# A minibinder against a YlbF family regulator

## The starting design and how it sat

Let me begin with the starting design, a helical minibinder of 81 residues, and its target, a YlbF family regulator from Bacillota.

The target sequence: MLQIFKALNDNKKKIREFDPVSIQRIKEGAYLTKLTSEAQVAARKCDFFAGNAFDQEVKKYFEDEAKLLRKSAGVLQQYYESITTE

The starting binder: SRMKEEVAELLEIIKQMPPAGSGSIALLATIVIHIIKDVPNPDQKAIRELEDAIEKFKNGEISKKEFKDAVIAVMERVVNN

Predicted starting complex, target first:
């Protein structure tokens, strides 16, 4: 879930609850997780709008927007995974 | 750096978004702010410029095109710095 915390524990050093660097990484990780979810929600809203569009140009606009938003969320997910696996 | 690689990937996505997609651009710009902050010594100038652009856009002080161009300009400097 919060794979950033795993990376903070490398070098055998235990991270204290109030270590400023660890707290900052936790905060930024929480923001990015929330924003990634918001990008995925926005993509689903675009799918809904595309499904209800009569105009093919409007439909394609929302289909393309959804793809770009999902690509953005994927970029962030790969970033988190790279931190936790290396 | 991983920060710069991530910003570069999001920059290419934002370039593909038309100005009409400015709500999505604002969301992605907010994401970029937090990616930039996720390093030991963040580029505070870039953070301020992105926050300012988002605020001006939300307040109607700049157009959708001006907003997209401002976000791209800041992100390009971050990638190339």
């Amino acid at each position: 879930m919060l794979q950033i915390f795993k990376a903070l524990n490398d070098n055998k050093k235990k991270i204290r609850e109030f270590d400023p660097v660890s707290i900052q990484r936790i905060k930024e990780g929480a923001y990015l997780t929330k924003l990634t979810s918001e990008a995925q929600v926005a993509a689903r809203k675009c799918d809904f709008f595309a499904g209800n569009a009569f105009d093919q140009e409007v439909k394609k606009y929302f289909e393309d927007e959804a793809k770009l938003l999902r690509k953005s969320a994927g970029v962030l997910q790969q970033y988190y995974e790279s931190i936790t696996t290396e | 750096s991983r920060m710069k690689e991530e910003v570069a990937e999001l920059l290419e996505i934002i370039k593909q978004m038309p100005p009409a997609g400015s709500g999505s651009i604002a969301l992605l710009a907010t994401i970029v702010i937090h990616i930039i902050k996720d390093v030991p010594n963040p580029d505070q100038k870039a953070i301020r410029e992105l926050e300012d652009a988002i605020e001006k856009f939300k307040n109607g002080e700049i157009s959708k095109k001006e907003f997209k161009d401002a976000v791209i300009a800041v992100m390009e400097r971050v990638v190339n710095n």

Every structure and effect I describe was computed, and none was measured in an experiment.

The binder met the target with two helices and the loop between them. Along its first helix, R2, E6, E9, L10, I13 and Q16 followed a helical stretch of the target from S82 back to L68. In the binder's loop, M17 touched target L68, while P18 and the backbone of A20 and G21 engaged target Y61. The binder's second helix, from S24 to D38, reached both that side of the target and another helical stretch, from R25 to A39.

Each step made one substitution in the best binder so far, which I will call the reference.

## Along the two contact helices

The first step was L27M, and the predicted result was a large loss of binding. In the binder's second helix, L27 had rested against target E38 and A39. With methionine, the binder could no longer be placed reliably on the target. Both side chains are hydrophobic, so I infer that the branched shape of leucine mattered, and that a longer, more flexible chain was a poor replacement.

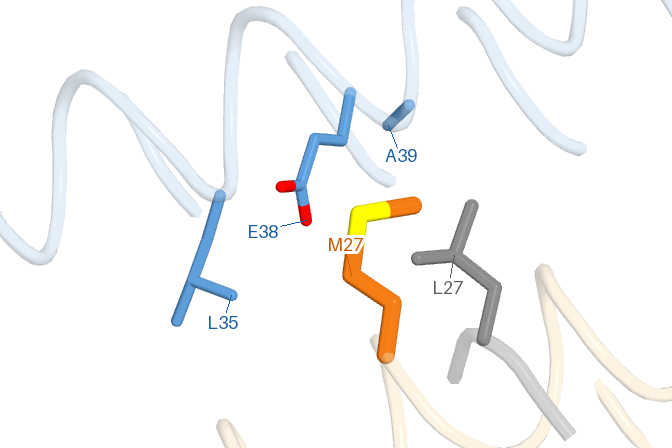
L27M near target L35, E38 and A39, with the old side chain in gray, the new one in orange and target residues in blue. The close-ups each come from a single predicted structure, whose polar contacts are dashed; only those that persist from model to model count as bonds in the text.

For I13L, the computed guess was that binding weakened sharply. I13, on the binder's first helix, had nestled among target L68, K71 and S72, and the variant gave no trustworthy arrangement to compare. Leucine has the same atoms as isoleucine but branches one carbon farther out, which suggests a site sensitive to exactly where the bulk lies.

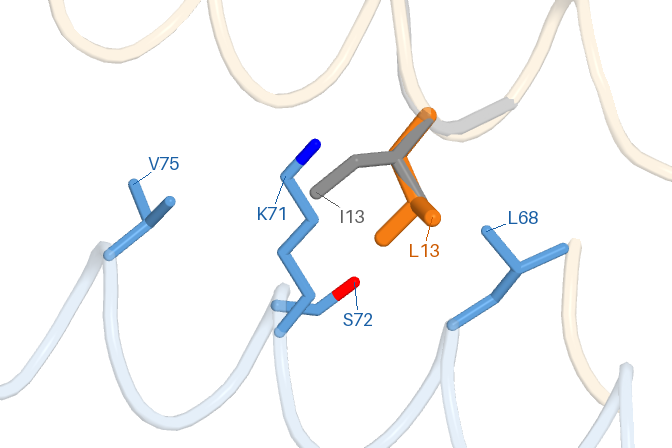
I13L overlaid on the reference pose, with target L68, K71, S72 and V75.

Next came Q16E, and the predicted verdict was inconsequential. At the end of the binder's first helix, glutamine had leaned on target L68, and glutamate did the same. The two have nearly the same shape, and the added negative charge seemed to bring neither gain nor cost. The reference kept glutamine.

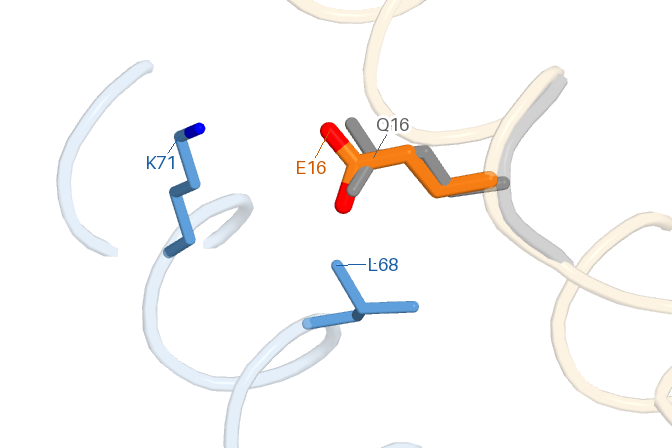
Q16E beside target L68 and K71.

When the binder took on Q16K at the same position, modelled binding fell steeply. The contact with target L68 could no longer be assessed, because the whole placement became uncertain. Since a negative charge had been tolerated, one possible explanation is repulsion between the new lysine and the nearby target K71.

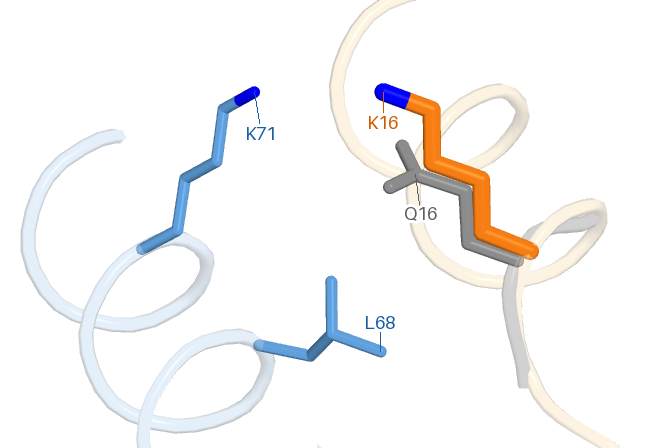
Q16K superimposed on the reference pose, next to target L68 and K71.

With D38R, the expectation was much weaker binding. On the binder's second helix, D38 had touched target R25 and E28, with a salt bridge to R25 and a hydrogen bond to target Y79. The arginine variant had no dependable docked structure. A long, positive side chain may have crowded this corner or been repelled by target R25.

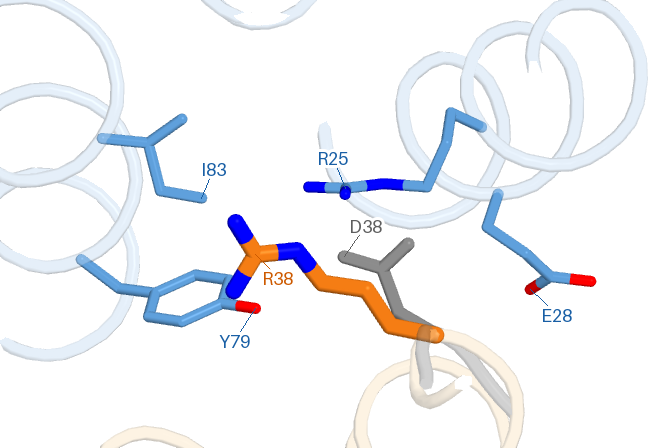
D38R laid onto the reference pose, among target R25, E28, Y79 and I83.

The I35Y variant was assessed next, and the computed verdict was strongly detrimental. Binder I35 had made a hydrophobic contact with target L76, whereas tyrosine left the binding geometry unresolved. My reading is that a large ring with a polar tip did not fit the space between the helices.

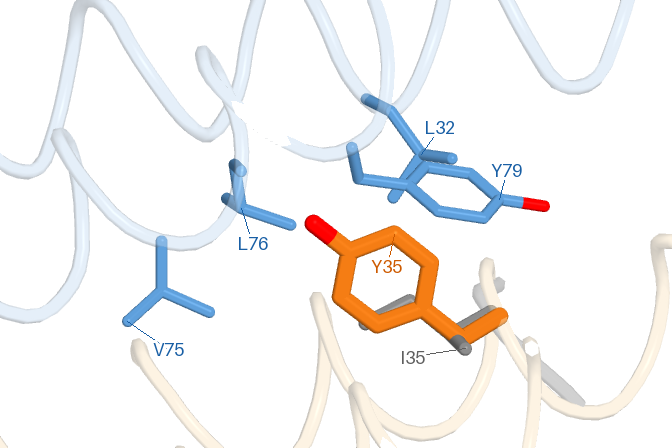
I35Y overlaid on the reference pose, with target L32, V75, L76 and Y79.

Were the binder to take on H34R, the prediction ran, it would lose much of its binding. Binder H34 had hydrogen-bonded to target E28 while lying against target Y31, L32 and L35. Arginine could in principle pair with that glutamate, yet no convincing complex emerged. The compact ring probably combined polar bonding and close packing in a way that arginine could not.

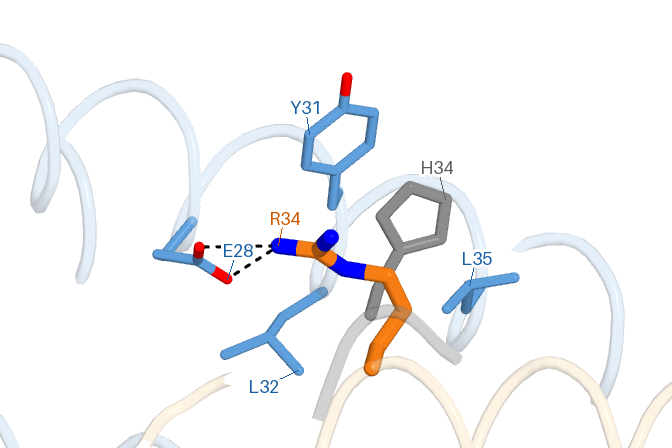
H34R with target E28, Y31, L32 and L35.

## The loop and the helices on either side

For G21A, the calculation suggested stronger binding, and this variant became the reference. In the binder's loop, G21 had made a backbone hydrogen bond to target Y61. Alanine only grazed target Y61 and E65, and far away, binder R2 lost its hydrogen bond to target S82. Those contacts did not explain the gain. Alanine restricts the backbone more than glycine does, so it may have steadied the loop.

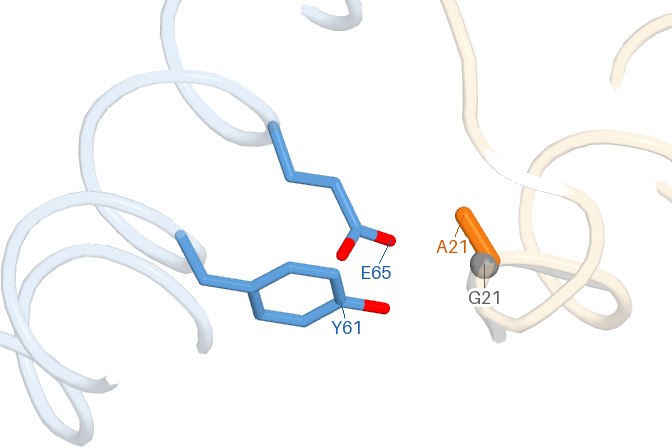
G21A next to target Y61 and E65.

On that background came L10P, with a predicted verdict of severely detrimental. Binder L10 had lain against target S72 and V75, and with proline the binder found no well-defined seat. Proline lacks the backbone hydrogen that a helix needs, so it probably distorted the first helix as well as removing leucine's packing.

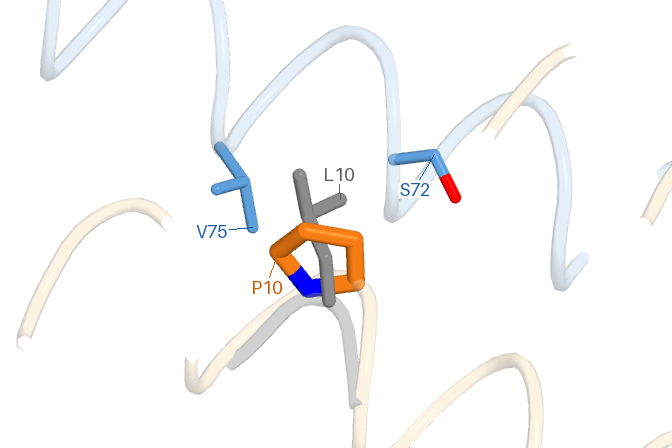
L10P superimposed on the reference pose, beside target S72 and V75.

Giving the binder A21H resulted in a large drop in expected binding. The light touch of alanine on target Y61 and E65 gave way to a complex too uncertain to interpret. Taking glycine, alanine and histidine together, I infer that this loop position had room for a methyl group but not for a ring. Alanine stayed.

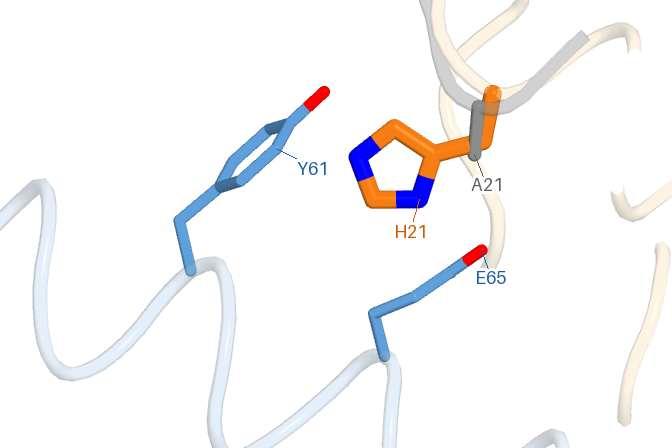
A21H with target Y61 and E65.

The forecast for L27N was that it greatly weakened binding. Leucine's contacts with target E38 and A39 were again at stake, and again the variant could not be positioned with any assurance. Asparagine is branched but shorter and polar, while methionine had been hydrophobic but unbranched. The site seemed to need leucine's shape and its nonpolar character together.

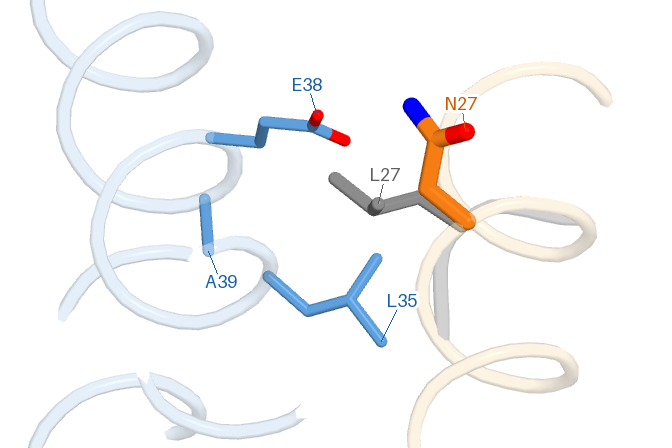
L27N laid onto the reference pose, near target L35, E38 and A39.

## Around target Y79

The next step was D38T. Its computed verdict was beneficial, and it joined G21A in the reference. Just before the change, binder D38 had contacted target R25 and E28, with a salt bridge to R25. Threonine gave up that bridge, hydrogen-bonded to target Y79 and settled against both that tyrosine and target I83. Meanwhile, binder H34 lost touch with target L32.

So the negative charge was dispensable. Set beside the arginine result, this suggests that the corner suited a compact side chain, with a hydroxyl for the tyrosine and a methyl group for the nonpolar surface next to it.

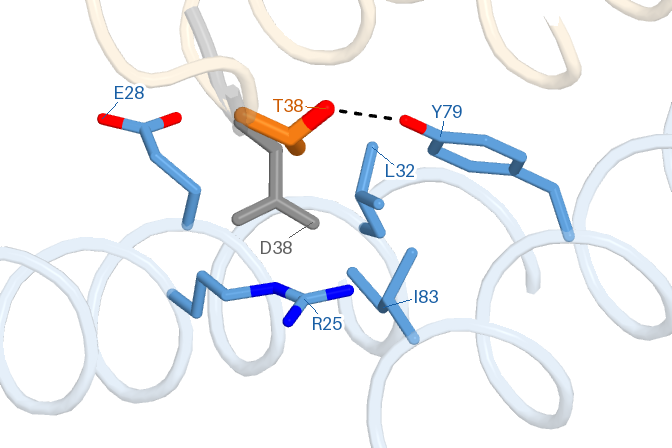
D38T among target R25, E28, L32, Y79 and I83.

When the binder then took on E6A, the result was an improvement in predicted binding, and this too was carried forward. On the binder's first helix, glutamate had rested on target Y79. Alanine kept that contact, and binder M3 now reached the same tyrosine. Trimming a long, charged side chain may have let the helix sit more snugly on the ring, and alanine's preference for helices could also have helped.

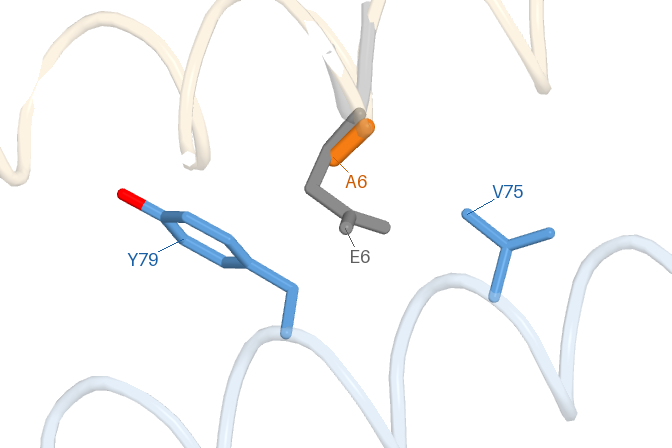
E6A beside target V75 and Y79.

## Around target E65

For M17R, the modelled answer was weaker binding, so the reference kept methionine. By this point M17, in the binder's loop, lay against target L68 and L69. Arginine held on to L68 and formed a salt bridge with target E65, but lost L69. Notice that a new salt bridge did not guarantee a gain: it apparently failed to repay the loss of hydrophobic packing.

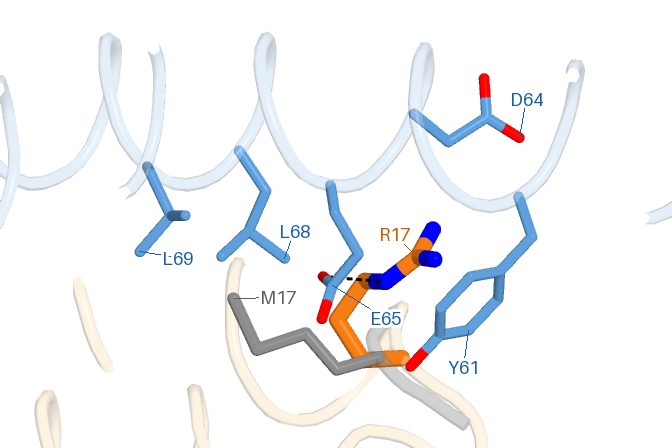
M17R with target Y61, D64, E65, L68 and L69.

The S24H variant was judged next, as inconsequential for predicted binding. Early in the binder's second helix, serine had hydrogen-bonded to target E65 and touched target L69. Histidine preserved both interactions and added packing against E65, while binder T38 lost a contact that it made with target E28 in the reference. The ring seemed to do much the same job as the hydroxyl, and serine was retained.

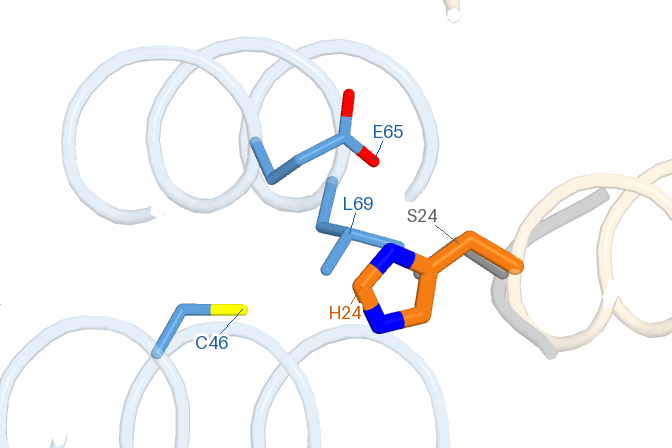
S24H near target C46, E65 and L69.

## The third helix and the edges of the interface

Were the binder to carry A53T, the calculation indicated, binding would be about unchanged. This position lay on the binder's third helix, where neither alanine nor threonine made any lasting contact with the target. That presumably explained the indifference, and the substitution was not kept.

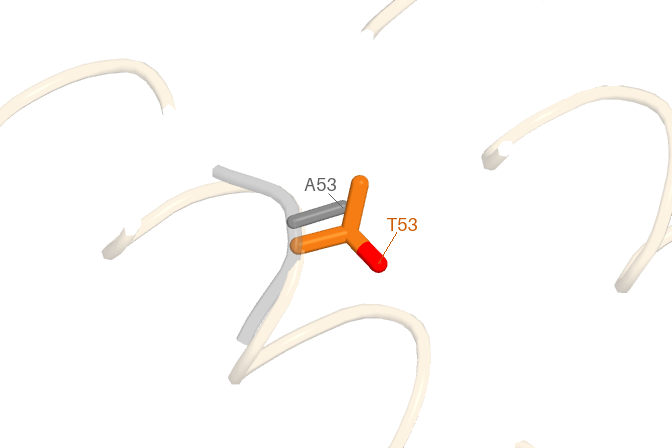
A53T, with no target residue near enough to be drawn.

For R2K, the prediction was that binding stayed much as it was. In the reference, binder R2 lay against target Y79 and E86, forming a salt bridge with E86 and a hydrogen bond to the backbone of target S82. Lysine touched target Y79 and S82 without either polar link. Arginine remained, but I suspect that those links, so near the end of the chain, contributed little.

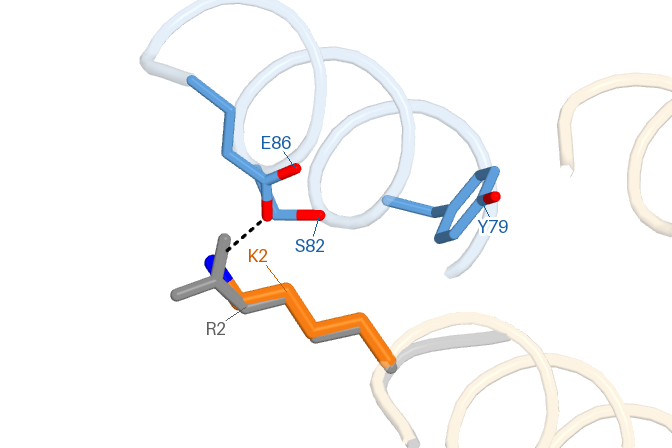
R2K beside target Y79, S82 and E86.

Then came S24R, and the computed verdict was detrimental. Arginine kept the contact with target L69 and replaced serine's hydrogen bond to target E65 with packing and a salt bridge. Histidine had been tolerated here, so extra bulk alone was an unlikely cause. The cost of confining a long, charged side chain and stripping its water may have outweighed the pairing.

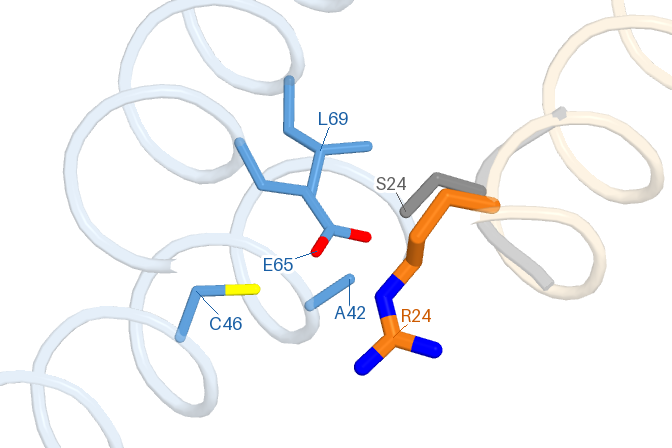
S24R with target A42, C46, E65 and L69.

With Q16N in the binder, the result was no appreciable change in modelled binding, and the reference stood. Asparagine, though shorter than glutamine, still reached target L68. This fitted the idea of a position that accepted neutral or acidic polar side chains of modest length, though not lysine.

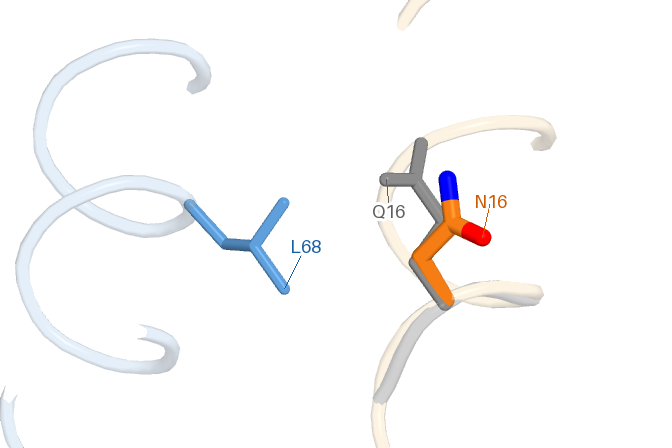
Q16N next to target L68.

## The interface as a whole

The best design overall carried G21A, D38T and E6A. Its predicted binding was far better than that of the start, and its interface was modelled with confidence.

Its sequence: SRMKEAVAELLEIIKQMPPAASGSIALLATIVIHIIKTVPNPDQKAIRELEDAIEKFKNGEISKKEFKDAVIAVMERVVNN

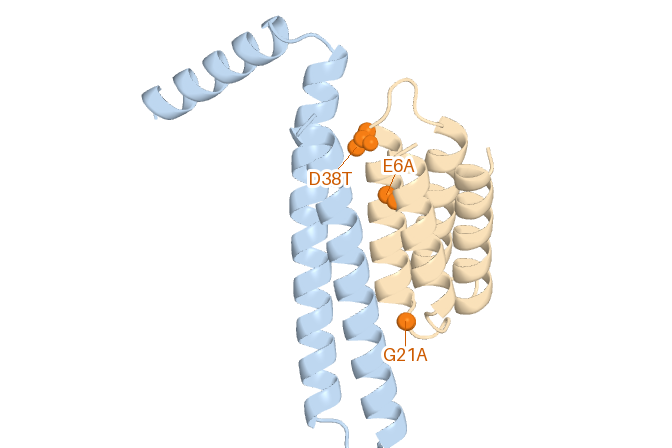
The whole final complex, with the target in pale blue, the binder in pale orange and the side chains that differ from the start as orange spheres.

So what did this target want from a binder? The predictions favored a closely fitted hydrophobic core: binder L10 against target S72 and V75, binder I13 among target L68, K71 and S72, binder L27 on target E38 and A39, and binder I35 on target L76 and Y79. Beside these, they favored histidine at binder position 34, bonding to target E28 and lying against target Y31 and L35. Binder L28, T30 and I31 also lined the interface, but were never varied.

Around target Y79, the predictions favored small side chains, alanine at binder position 6 and threonine at 38. In the binder's loop they preferred hydrophobic methionine at 17 and alanine at 21, whose backbone hydrogen-bonded to target Y61 in the final model. Binder position 24 suited serine or histidine as a hydrogen-bond partner for target E65. There was some freedom at binder positions 2, 16 and 53.

The predictions argued against proline in the binder's first helix, rings at positions 21 and 35, a polar replacement at 27, and even conservative reshaping at 13 and 27. They also disfavored lysine at 16 and arginine at 17, 24, 34 and 38, even where a salt bridge formed. On this surface, they favored side chains that fitted closely over added charge pairs.